# Minibinder mutations against 3-demethylubiquinone-9 3-methyltransferase

Target sequence: MTVIYPYLTFENAKEAMTYYEQDFGAQIIYHEALTKEQAESLGLPVDQLSQTTMRGEIMIAGQKIICADATMGNPQTSTLISILLDFEEEEDKARDLFNRLAKSENQRVTVPFGDWILNNVMGQVVDKYGITWLISANKQG

Starting binder: DEVSEETLRKVEKFIDKASRVVALALGEAEDEDEEVKELASYLRSEEDVDAFRNFAMAVIWKALRQ

Backbone model:
């Protein structure tokens, strides 16, 4: 059985998971730090292992997302991949999340939440780490 | 199973609006429409303009899906 998860890589994933908890209402459901052996094998410091993230898991709008530290490179963002949160018939939940995100400077609104063609309501934000989120629903009567 | 003429007109009108937003945001044209100016005001970089183009395509595809 095959599943797909967004796998997000950060300079400090523990800090990023806290950000998503605070700003997106994410639930942190799992965190595993690097072991000493793993850090040594990667040439990384071993003096603050608890602040590292081998694998983190958060839930946003009922969807699991994996978070991990960038150990071998610099994370880059692009417009090639975006995350679409399609709330389907739950317009109020989509609007509530968008309004929450629009209240703080941590997210940059690039398209305000509004009515588009037919029953499409949608807005777009770029988060603190440069990830683009489309927040979409079907307009309710 | 076919897209209505009304929907096609709305899509065409939206494509025109989206093109004008991009042109204004890039400094390639002026535009007097208040909605176009408002939408363009959110776009502060070439990355934002690219994200807006992707957004526009998502709107169009949802409208044309049958």

All structures and binding changes described here were computed, not measured.

## Helix 3 and its flanking helices

The mutant p.Tyr42Ile + p.Val59Gln was predicted to be a worse binder than the start. In helix 2, the smaller isoleucine kept target Thr110 and Pro112 but lost Val109. In helix 3, glutamine put a polar amide against target Trp116, Ile117 and Met122. Either change could have been responsible.

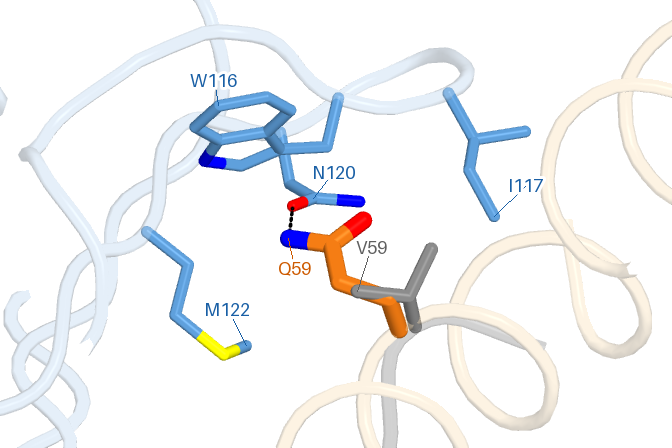
Binder p.Val59Gln, old side chain gray and new orange, with target Trp116, Ile117, Asn120 and Met122 in blue. Throughout, dashed lines are the polar contacts of just the one model drawn; some don't hold up in repeat predictions, and the text doesn't count them.

Compared with the start, p.Ala51Leu showed a predicted gain in affinity and became the running best. This helix 3 position kept its backbone hydrogen bond to target Gln124, while the longer side chain reached Thr79 and Thr132, probably filling space that alanine had left empty.

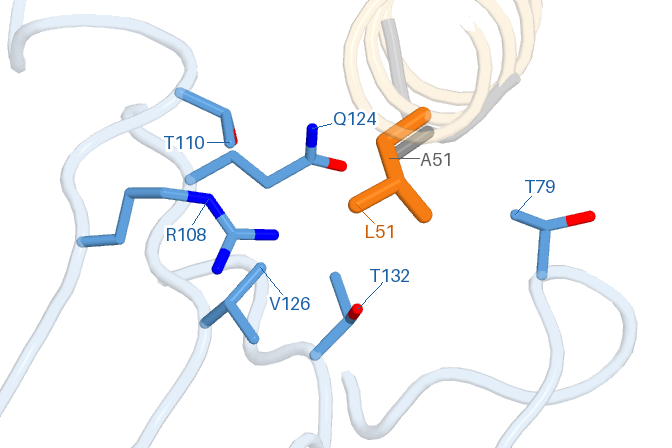
Binder p.Ala51Leu with target Thr79, Gln124 and Thr132.

The p.Phe14Tyr + p.Asp48Ala variant sharply reduced modelled affinity. Tyrosine in helix 1 still lay against target Trp116 and Ile117, but alanine in helix 3 gave up the salt bridge to target Arg108. The lost charge pair seemed the likelier cause, though the added hydroxyl was not tested alone.

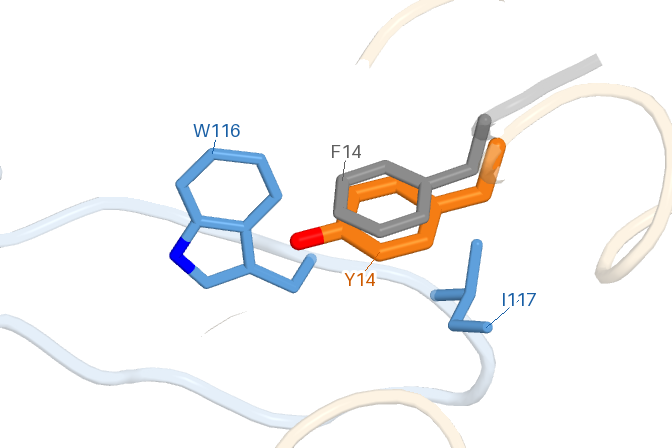
Binder p.Phe14Tyr with target Trp116 and Ile117.

A much worse binder was predicted for p.Phe55Leu. The helix 3 ring had covered target strand residues Val111, Trp116, Met122, Gly123 and Gln124. Leucine reached all of these and Leu134 too, suggesting that the broad, flat ring supplied a fit that a branched side chain could not.

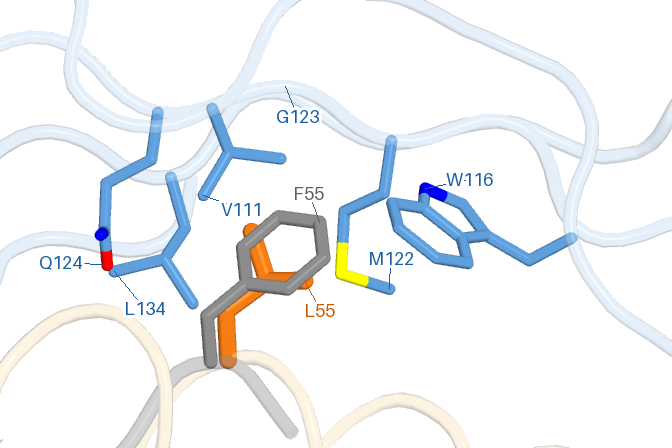
Binder p.Phe55Leu with target Val111, Trp116, Met122 and Leu134.

Against the running best, p.Leu39Tyr lost predicted affinity. Both side chains met target Pro112 and Trp116 from helix 2, so the contacts offered no clear explanation. A bulkier ring with a polar tip may have suited this nonpolar spot less well.

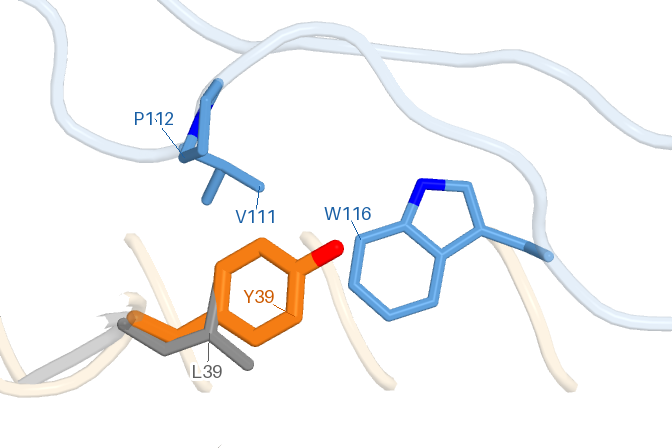
Binder p.Leu39Tyr with target Val111, Pro112 and Trp116.

The p.Phe55Asn mutation was modelled as strongly affinity-reducing. Asparagine hydrogen-bonded to target Gln124 but no longer covered Val111, Trp116, Met122 or Gly123, and binder Leu51 lost its own bond to Gln124. A polar contact apparently could not replace the ring's hydrophobic packing.

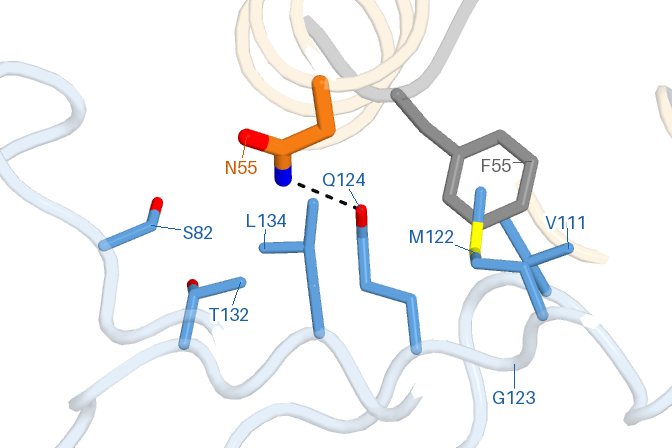
Binder p.Phe55Asn with target Val111, Met122, Gln124 and Leu134.

The mutant p.Asn54Asp + p.Lys62Gly was expected to bind more weakly. Aspartate, lacking asparagine's amide donor, lost the hydrogen bond to the backbone of target Thr79. Further along helix 3, glycine removed lysine's bonds to target Asn120 and Asn138. The two costs could not be separated.

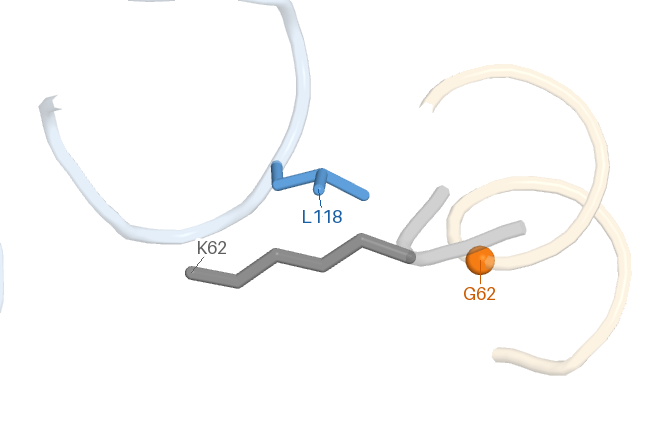
Binder p.Lys62Gly near target Leu118, with the old binder overlaid on the new pose.

## Around target Ile117 and Met122, and beyond the interface

Relative to the running best, p.Phe14Asn + p.Ala58Val showed about the same predicted affinity and was not kept. Asparagine stayed beside target Trp116 and Ile117, while valine in helix 3 settled onto target Met122 and Leu134, which alanine had only grazed. A loss at one site may have offset a gain at the other.

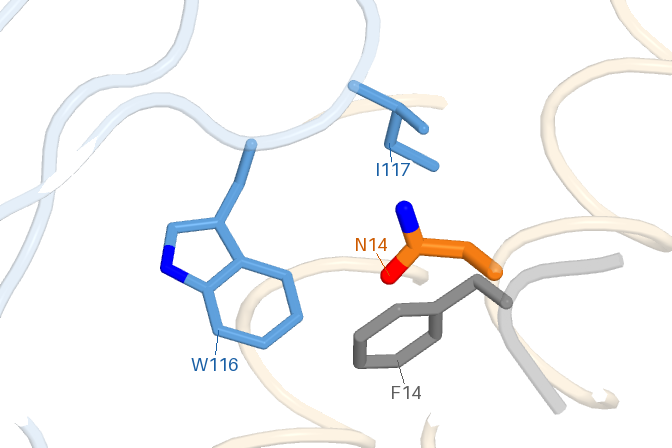
Binder p.Phe14Asn with target Trp116 and Ile117.

The p.Lys10Leu variant enhanced computed affinity and joined Leu51 in the running best. Lysine in helix 1 had hardly reached target Ile117, whereas leucine rested against it. A nonpolar side chain was plausibly a better partner for isoleucine than a flexible, charged one.

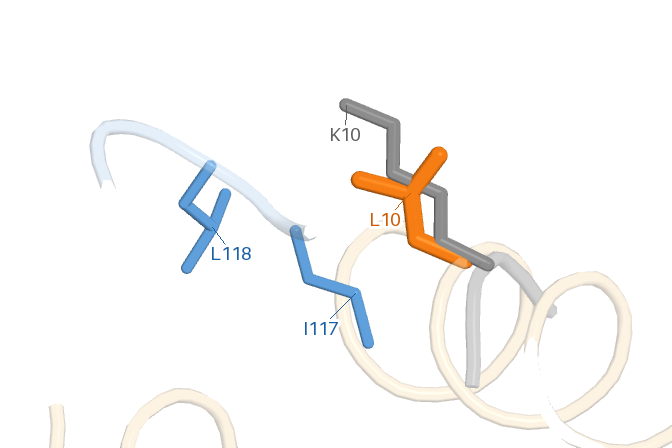
Binder p.Lys10Leu with target Ile117 and Leu118.

A better binder was predicted for p.Asp50Ala + p.Ala58Val, and both mutations were carried forward. Alanine kept this helix 3 contact with target Thr79 while shedding a charge, and valine again engaged target Met122 and Leu134. Binder Lys62 also traded contacts with target Asn120 and Asn138 for a salt bridge to Asp86. Neither mutation could be credited alone.

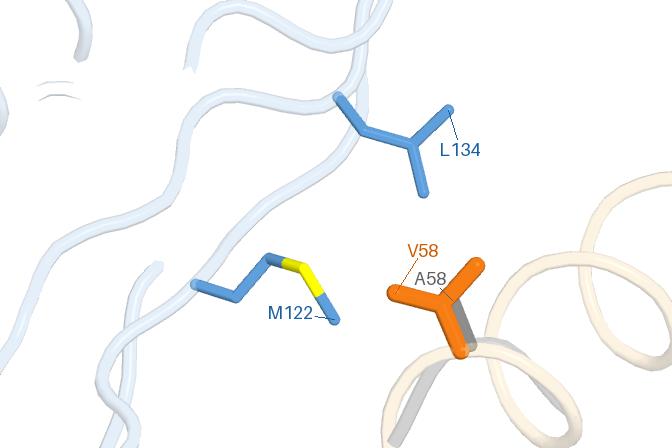
Binder p.Ala58Val with target Met122 and Leu134.

The binder carrying p.Leu24Ala + p.Glu32Asp showed essentially no change in predicted affinity, so the running best stood. Neither position, one in helix 1 and one in a loop, made a stable contact with the target before or after.

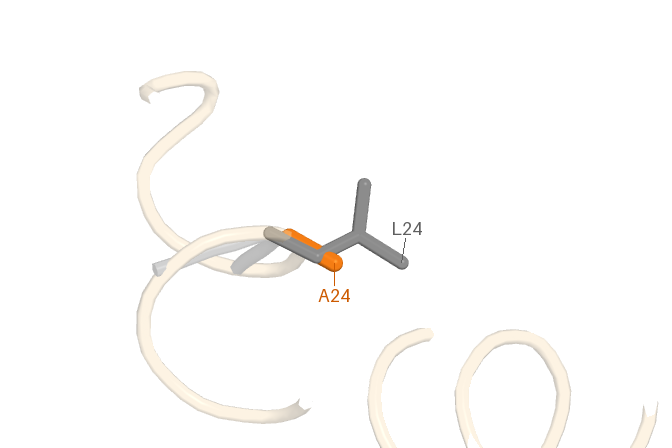
Binder p.Leu24Ala, with no target residue near enough to draw.

## The target's strand face, from Arg108 to Gln124

On the updated running best, p.Phe55Leu greatly reduced modelled affinity. Leucine retained most of the ring's neighbours but lost target Gly123, and the hydrogen bonds from binder Asn54 and Lys62 to target Thr79 and Ser136 disappeared. The mutations adopted elsewhere had evidently not made the ring dispensable.

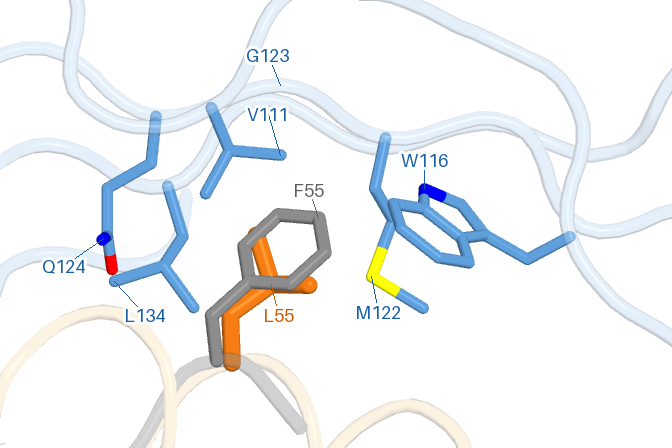
Binder p.Phe55Leu with target Trp116, Met122, Gly123 and Gln124.

The mutant p.Leu10Tyr + p.Asp48Pro was predicted to bind far more weakly. It could not be placed reliably on the target, so its contacts were unknown. Proline removed the charge that paired with target Arg108 and may have disturbed helix 3, while tyrosine may have crowded target Ile117.

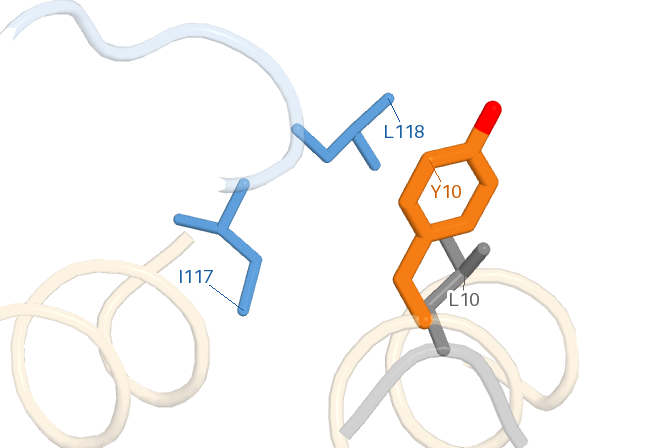
Binder p.Leu10Tyr with target Ile117 and Leu118.

Compared with the running best, p.Phe14Gly + p.Asp48Trp showed a large predicted loss of affinity. Its placement was also too uncertain to interpret. Glycine removed the ring that had met target Trp116 and Ile117 and could have loosened helix 1, while tryptophan offered target Arg108 no opposite charge.

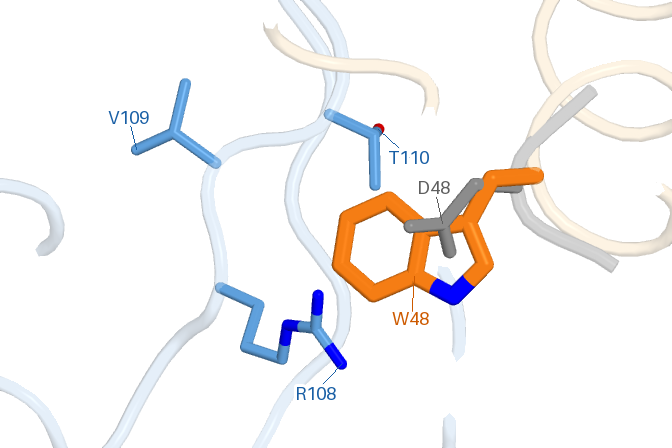
Binder p.Asp48Trp with target Arg108, Val109 and Thr110.

The p.Leu10Val variant lowered computed affinity. Valine still touched target Ile117, although binder Lys62 lost its bond to target Ser136. Being nonpolar was apparently not enough, and leucine's longer reach or greater helix preference may have mattered.

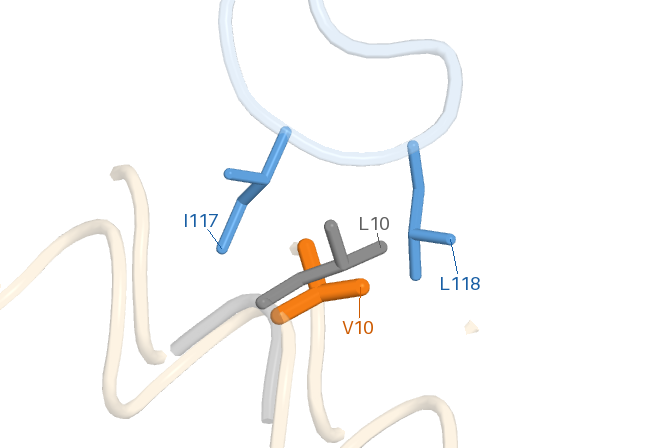
Binder p.Leu10Val with target Ile117 and Leu118.

A far worse binder was predicted for p.Phe52Ile. This helix 3 ring had only brushed target Val111 and Gln124, and isoleucine did much the same, so direct contacts did not explain the size of the drop. The ring may have supported the binder's own fold.

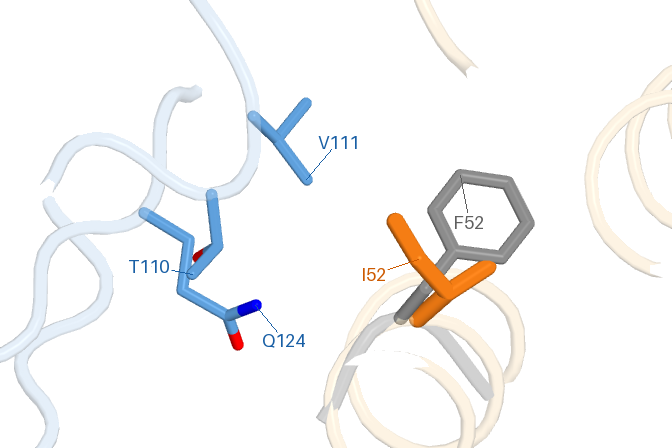
Binder p.Phe52Ile with target Thr110, Val111 and Gln124.

Against the running best, p.Asp48Arg showed a steep fall in predicted affinity. Arginine lay against target Arg108 and Thr110, replacing a salt bridge with two neighbouring positive charges. As a single mutation, it gave the clearest evidence that this site favored an acidic partner.

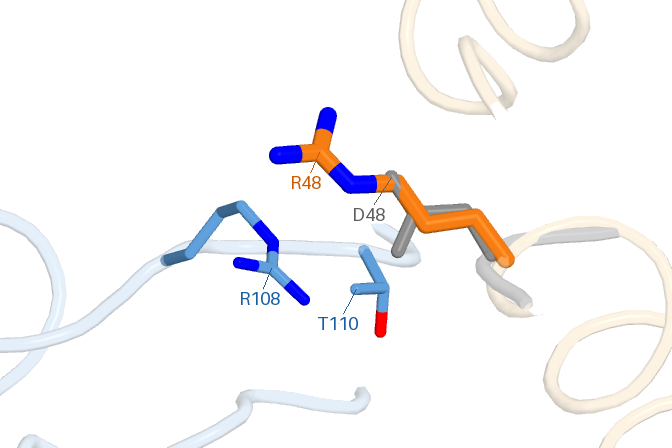
Binder p.Asp48Arg with target Arg108 and Thr110.

## Helix 1 and the approach to helix 3

The p.Phe14Leu + p.Leu43Ser variant was modelled as affinity-reducing. Leucine offered target Trp116 and Ile117 a smaller surface than the ring had, and serine in the binder's loop gave up a faint contact with target Thr110. Binder Val59 also shifted from target Ile117 to Met122. Either mutation could have contributed.

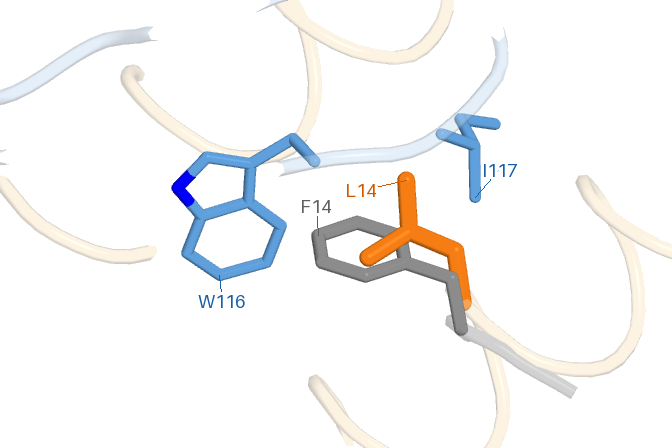
Binder p.Phe14Leu with target Trp116 and Ile117.

The mutant p.Lys13Glu + p.Glu47Arg was predicted to be roughly neutral and was not kept. Position 13 in helix 1 had no lasting target contact with either charge. Arginine in helix 3 exchanged glutamate's slight contact with target Thr79 for a hydrogen bond to the Gly130 backbone, with no evident benefit.

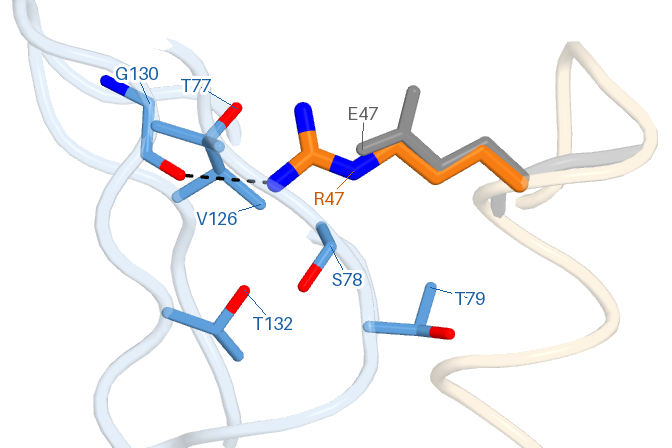
Binder p.Glu47Arg with target Thr79, Gly130 and Thr132.

## The whole interface

The overall best design carried p.Lys10Leu + p.Asp50Ala + p.Ala51Leu + p.Ala58Val. It had a confidently modelled interface and was predicted to bind far better than the start.

Final binder: DEVSEETLRLVEKFIDKASRVVALALGEAEDEDEEVKELASYLRSEEDVALFRNFAMVVIWKALRQ

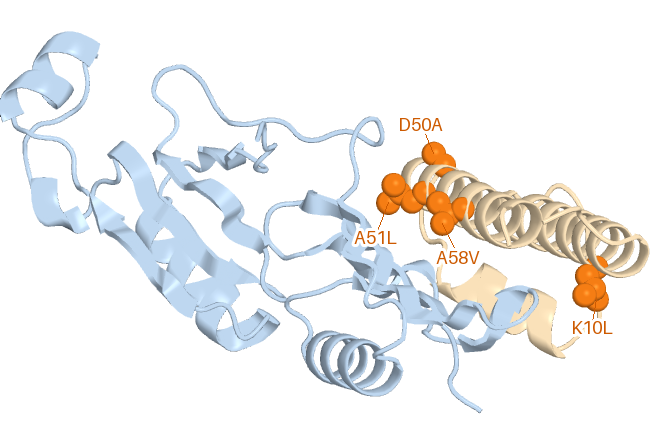
The final complex, target pale blue and binder pale orange, with side chains that differ from the start as orange spheres.

The predictions favored a hydrophobic face centred on binder Phe55, with its ring spread across the target strands around Val111, Trp116 and Met122. Around it, binder Leu10, Phe14, Leu39, Tyr42 and Val59 covered the target's Pro112, Trp116 and Ile117 region. Leucine was individually favored at binder position 10, against target Ile117, and at 51, against target Thr79 and Thr132. Binder Ala50 and Val58 helped as a pair.

Among polar contacts, the best supported was binder Asp48 opposite target Arg108, since every mutant lacking that aspartate fared far worse. Binder Asn54 and Lys62 also appeared worth keeping as hydrogen-bond donors, though they were only tested together. The predictions argued against smaller or polar side chains at binder position 55, a positive charge at 48, tyrosine at 39, shortening Leu10 to valine, and exchanging Phe52 for isoleucine, however little that ring touched the target.